The surface covered by the binder is a largely helical face of a phage gp6-like head-tail connector protein from Bacillota, where exposed leucines lie among polar and charged side chains. The binder is a 117-residue nanobody. All structures and binding effects described here are computed, not measured, and may be mistaken.

Target sequence: MSSADVLVECKRGMDIPDDNTEFDGVLSQKIMIVKAFARGAGVSDAMLADDLGIGMIVLGVSDLWNQESGEVKFSSAFQLFLNQLAIRSRG

Starting nanobody sequence: QVQLVESGGGLVQPGGSLRLSCAASRSVSPRSLWGWYRQAPGKERESVASHLSVGIIPYADSVKGRFTISRDNAKNTVYLQMNSLKPEDTAVYYCTTKSLRNGVESWGQGTQVTVSS

Residues are numbered sequentially along each chain, not by an antibody scheme. In the starting model, the binder's CDR3 meets target G13, D15, L59, S62, D63, N66 and A77, its CDR1 meets R12, D15 and L59, and its CDR2 meets L52. Its framework rests against target L80 and forms a salt bridge with R88. Each mutant is compared with the parent sequence, the best design up to that point.

According to the prediction, K98S makes the binder much worse at holding the target. In the parent sequence, this CDR3 lysine lies against target L59 and forms a salt bridge with D63. The mutant cannot be placed reliably on the target, so its contacts are unknown. Serine is short and neutral, and probably can neither reach the aspartate nor balance its charge.

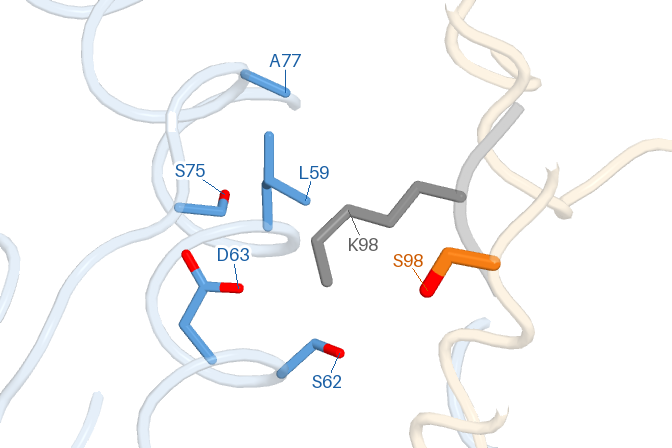
K98S is shown with target L59, S62, D63, S75 and A77, with the old side chain in gray, the new one in orange and the target's residues in blue. Dashes in these pictures mark polar contacts in a single prediction; the description keeps to bonds found in a majority of the models.

By the model's reckoning, the I56H+K98Y+N102H mutant is a weaker binder than the parent sequence. It also lacks a dependable binding geometry. Binder I56 in CDR2 originally grazes target D51 and I54, and N102 in CDR3 grazes N66. Tyrosine at 98 removes the charge that pairs with target D63, a plausible cause, but the effects of the three edits cannot be separated.

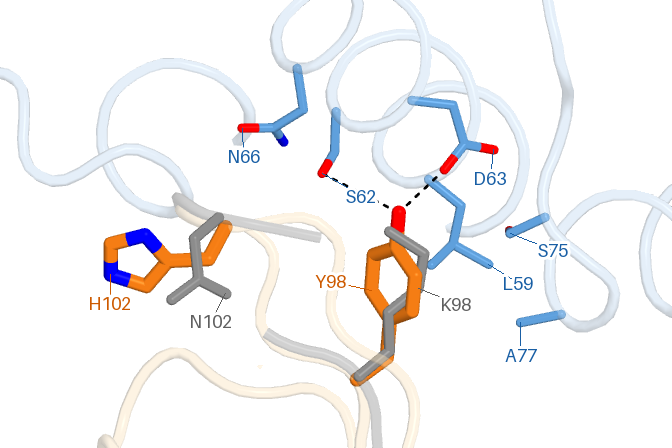
K98Y and N102H are shown with target L59, S62, D63, N66, S75 and A77.

With L52F, the complex seems about as tightly bound in the model as before. The CDR2 leucine only brushes target G55, whereas the larger phenylalanine sits against both G55 and V58. Binder E44 gains a hydrogen bond to target N83 and binder V54 meets R12, but binder R31 loses its side-on contact and hydrogen bond with R12. These changes may cancel, and the edit is not kept.

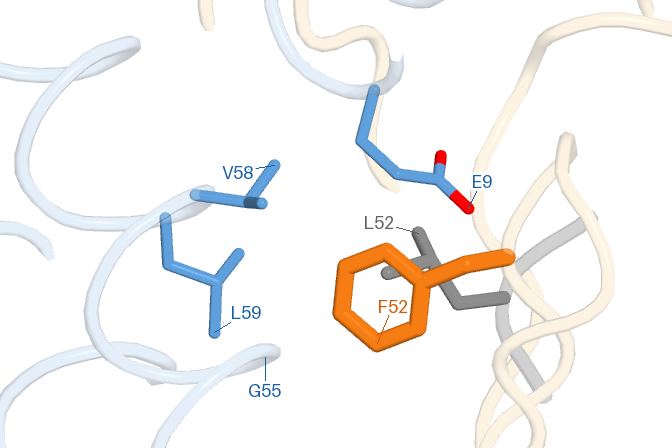
L52F is shown with target E9, G55, V58 and L59.

Mutant E105Y behaves in the calculation as a severely compromised binder. The CDR3 glutamate of the parent sequence accepts a hydrogen bond from the backbone of target A77, and no trustworthy complex emerges with tyrosine. A carboxylate suits an exposed backbone amide, and a bulky neutral ring may fit this spot poorly.

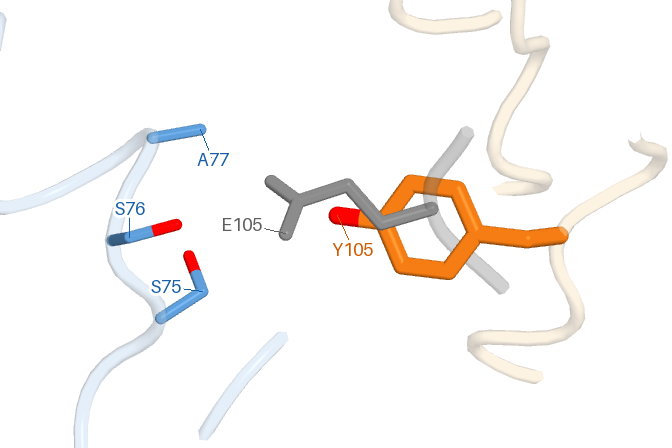
E105Y is shown with target S75, S76 and A77.

Modeling suggests that, upon L100H, the binder loses much of its affinity. Binder L100 in CDR3 nestles against target G13 and S62, while its backbone hydrogen-bonds to S62 and N66. The mutant's placement is uncertain. Since glycine leaves room for a neighbor to approach closely, leucine probably fills a hollow that the flat, polar histidine matches badly.

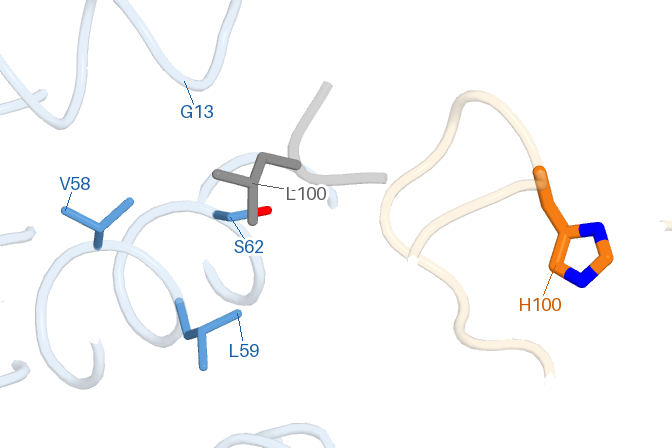
L100H, laid onto the earlier design's pose, is shown with target G13, V58, L59 and S62.

L100N is predicted to make the binder worse at holding the target. Again, no reliable arrangement replaces the leucine's contacts with target G13 and S62. Asparagine is close to leucine in size and could in principle make the same backbone hydrogen bonds, so the result points to a need for nonpolar character.

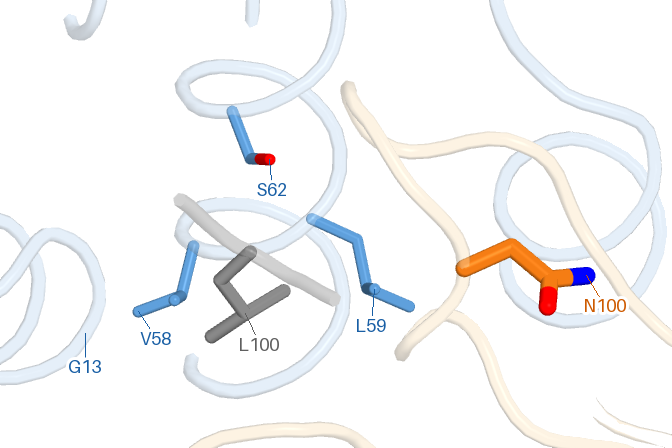
L100N, laid onto the earlier design's pose, is shown with target G13, V58, L59 and S62.

The K98R mutant is, by the model's estimate, a stronger binder than the parent sequence. Arginine keeps the salt bridge with target D63 but gives up the lysine's contact with L59, and framework Y37 of the binder now lies against target S76. The broad guanidinium group may engage the aspartate more favorably, and the charge appears to matter more than the L59 contact. K98R enters the parent sequence.

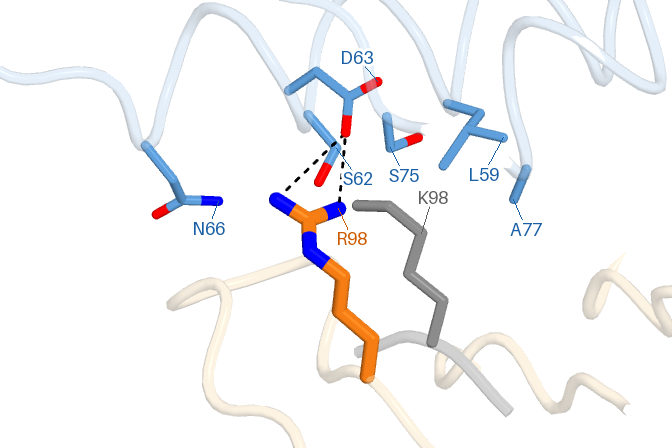
K98R is shown with target L59, S62, D63, N66, S75 and A77.

With I56L, the modeled complex seems more loosely bound. Binder I56 now rests on target D51 and L52, whereas leucine meets E9, D51 and I54 as the nanobody settles into a different position. Binder Y37 trades its hydrogen bond and contact with target S76 for L80 and F81, binder R45 meets L80, and binder L52 leaves F81. The two side chains are isomers, so the position of the branch probably matters. The edit is dropped.

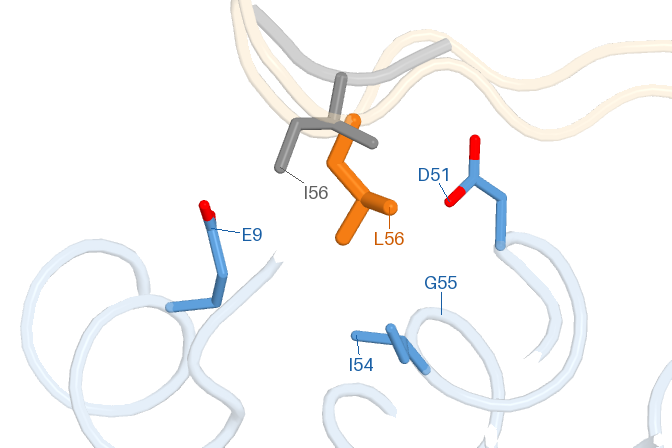
I56L is shown with target E9, D51, I54 and G55, with the old binder laid onto the new pose.

Mutant R101G behaves as a far poorer binder in the prediction. The CDR3 arginine lies along target M14 and D15 and forms a salt bridge with D15, while glycine makes only glancing contact with G13, M14, W65 and N66. Hydrogen bonds from binder Y37 to target S76 and from binder Y59 to Q84 also disappear. Lost side-chain contacts and a more flexible loop could both contribute.

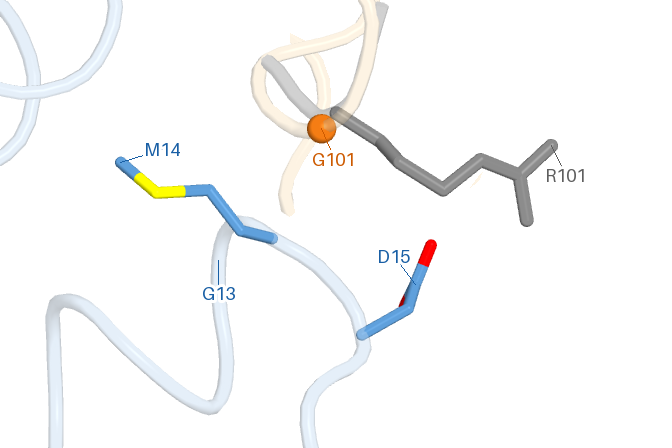
R101G is shown with target G13, M14 and D15.

Upon Y59D, the binder loses affinity in the model. Binder Y59 in CDR2 hydrogen-bonds to target Q84 through its backbone, but the aspartate has no persistent contact with the target. Binder R31 also ends up near the like-charged target R12. Because the lost bond belongs to the main chain, the tyrosine may act indirectly by holding this segment in place.

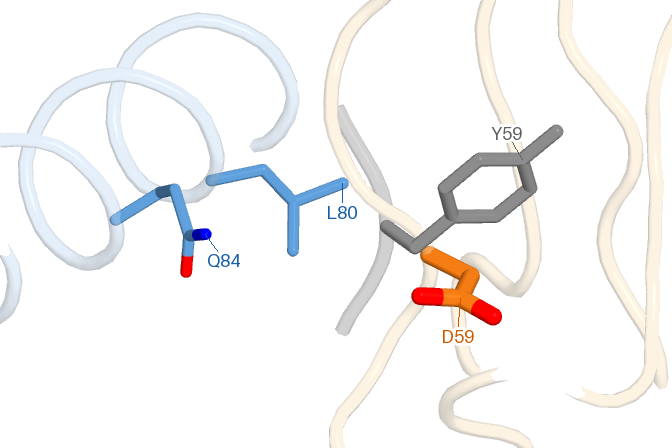
Y59D is shown with target L80 and Q84.

According to the prediction, G103L leaves the binder much worse at holding the target. This CDR3 glycine makes only faint contact with target N66, and the mutant yields no credible docked structure. So slight a contact does not explain the loss. The loop may need a backbone conformation open to glycine, or there may be no room for leucine.

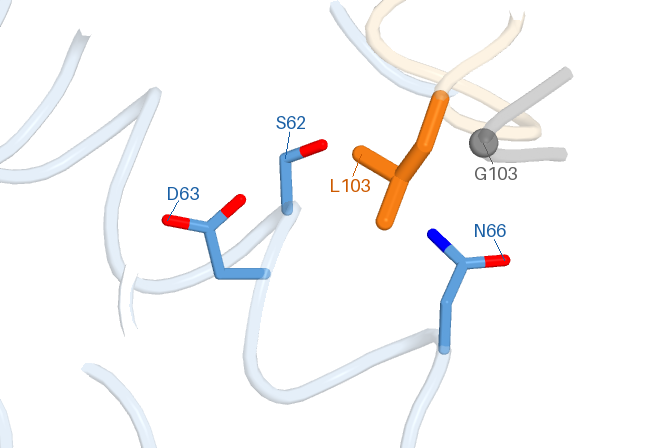
G103L is shown with target S62, D63 and N66.

By the model's reckoning, P58A gives a stronger binder than the parent sequence. The CDR2 proline touches target L52, L80 and F81, and alanine retains the latter two. Binder S50 gains contact with F81 and the backbone of binder I57 gains a hydrogen bond to Q84, although binder Y37 sits less closely against S76 and binder L52 leaves F81. Removing the proline ring may let the strand settle against the target helix. P58A joins K98R in the parent sequence.

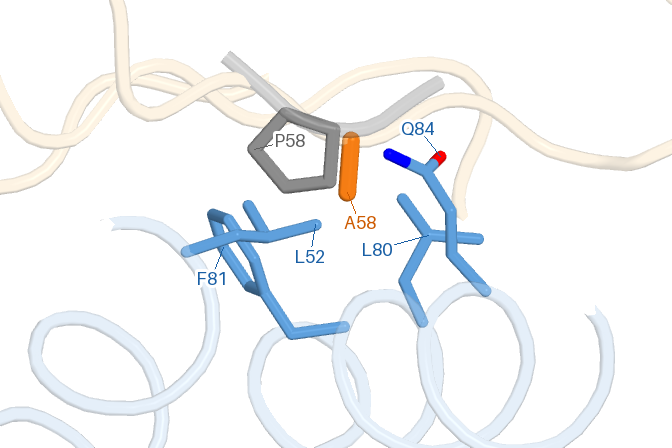
P58A is shown with target L52, L80, F81 and Q84.

With S50Y, the computed complex seems about as tightly bound as that of the parent sequence. The CDR2 serine touches target F81, while tyrosine spreads over S76, A77, L80 and F81. Binder Y37 loses its hydrogen bond to S76, which may offset the added coverage. Serine is retained.

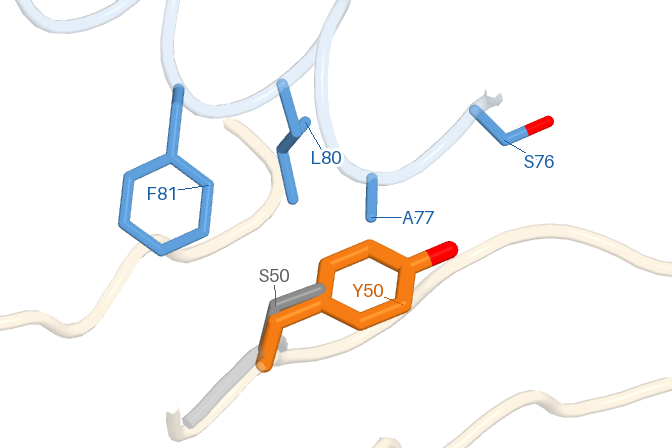
S50Y is shown with target S76, A77, L80 and F81.

Mutant R98F is modeled as a badly compromised binder. Phenylalanine lies against target L59 and S75 but cannot replace the salt bridge with D63, and the nanobody moves. Binder Y37 exchanges its hydrogen bond to target S76 for contact with L80, while binder S47 and S53 gain hydrogen bonds to Q84 and E9, respectively. Binder L52 and I56 lose contact with target G55 and D51. Together with the serine and tyrosine mutants, this suggests that position 98 needs a positive charge.

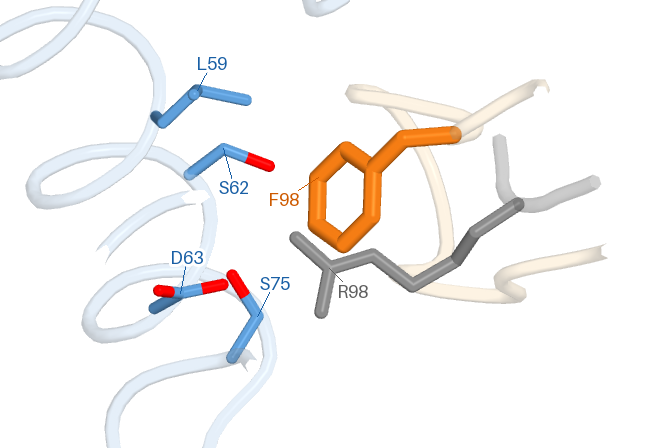
R98F is shown with target L59, S62, D63 and S75.

Modeling suggests that upon I56L, now in the presence of P58A, the binder loses affinity. Isoleucine touches target D51, L52 and F81, whereas leucine keeps the first two and exchanges F81 for G55. The two I56L mutants have different contacts but the same outcome, which supports a preference for the β-branched shape of isoleucine.

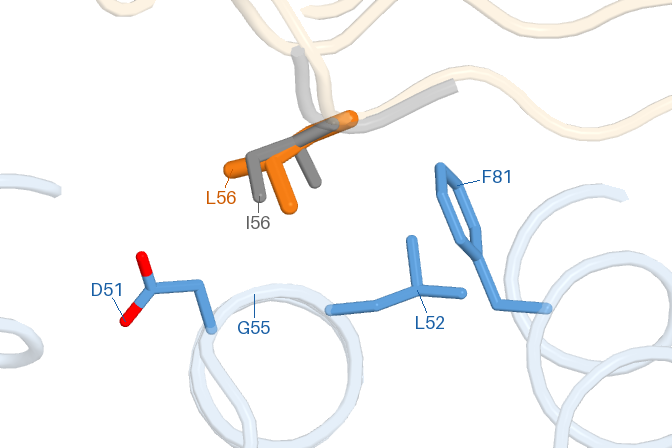
I56L is shown with target D51, L52, G55 and F81.

S29D+S32A+I57T is predicted to make the binder better at holding the target. CDR1 positions 29 and 32 have no lasting target contact before or after, and T57 in CDR2 keeps the backbone hydrogen bond to target Q84. Binder R98 gains a hydrogen bond to target S75. The edited residues' own contacts do not explain the gain, and no single edit can be credited. All three enter the parent sequence.

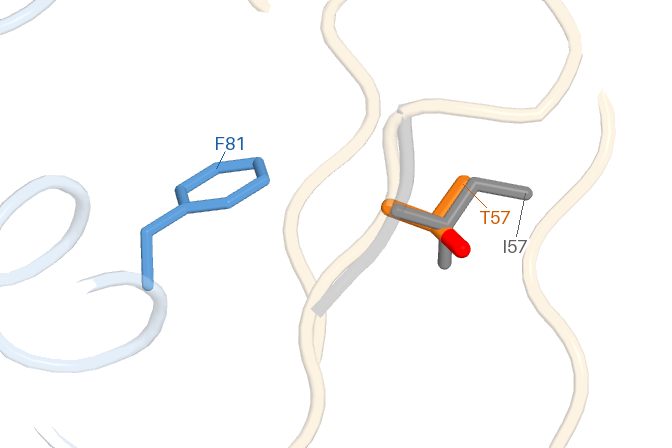
I57T is shown with target F81.

The R31S+A58T+L100S mutant is, in the model, a far weaker binder than the parent sequence. Its position on the target is unresolved. In the parent sequence, binder R31 forms a salt bridge with target D15 and a hydrogen bond to the R12 backbone, A58 touches L80 and F81, and L100 touches G13 and S62. The loss agrees with the other polar replacements of L100, although any of the three edits could contribute.

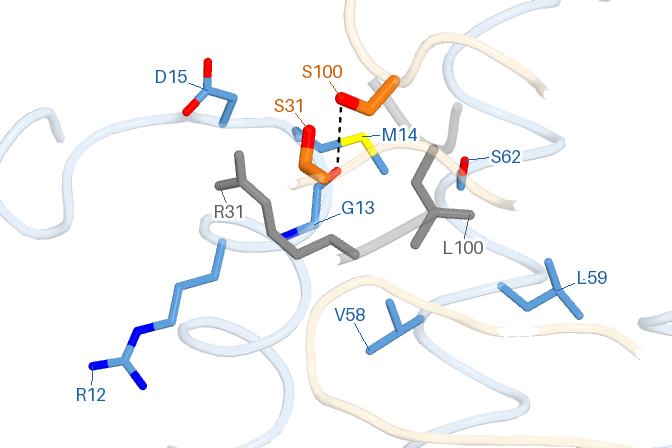
L100S and R31S are shown with target R12, G13, M14, D15, V58, L59 and S62.

The best design overall carries S29D+S32A+I57T+P58A+K98R. It is predicted to bind far better than the starting nanobody, and its interface is modeled with confidence.

Final nanobody sequence: QVQLVESGGGLVQPGGSLRLSCAASRSVDPRALWGWYRQAPGKERESVASHLSVGITAYADSVKGRFTISRDNAKNTVYLQMNSLKPEDTAVYYCTTRSLRNGVESWGQGTQVTVSS

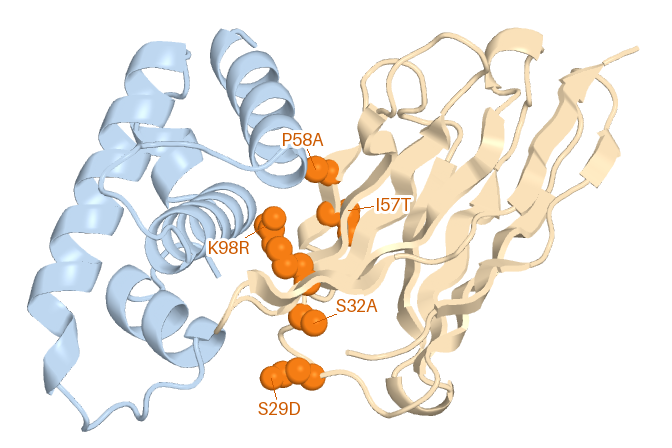
The whole final complex is shown with the target in pale blue, the binder in pale orange and the side chains that differ from the start as orange spheres.

The predictions favor a binder that anchors CDR3 with both charge and nonpolar contact. Position 98 calls for a positive side chain facing target D63, preferably arginine, and position 100 for leucine against target G13 and S62. Arginine is favored over glycine at 101, beside target M14 and D15. Binder R31 also pairs with D15, though it is not tested alone. In CDR2, the models prefer isoleucine at 56 and a small alanine at 58 against the patch formed by target L52, L80 and F81, with the backbone at 57 and 59 hydrogen-bonded to Q84.

The edits to avoid, on these predictions, are neutral residues at 98, polar residues at 100, and the replacements I56L, Y59D, R101G, G103L and E105Y. Larger aromatic side chains at binder positions 50 and 52 cover more of the target but bring no predicted gain.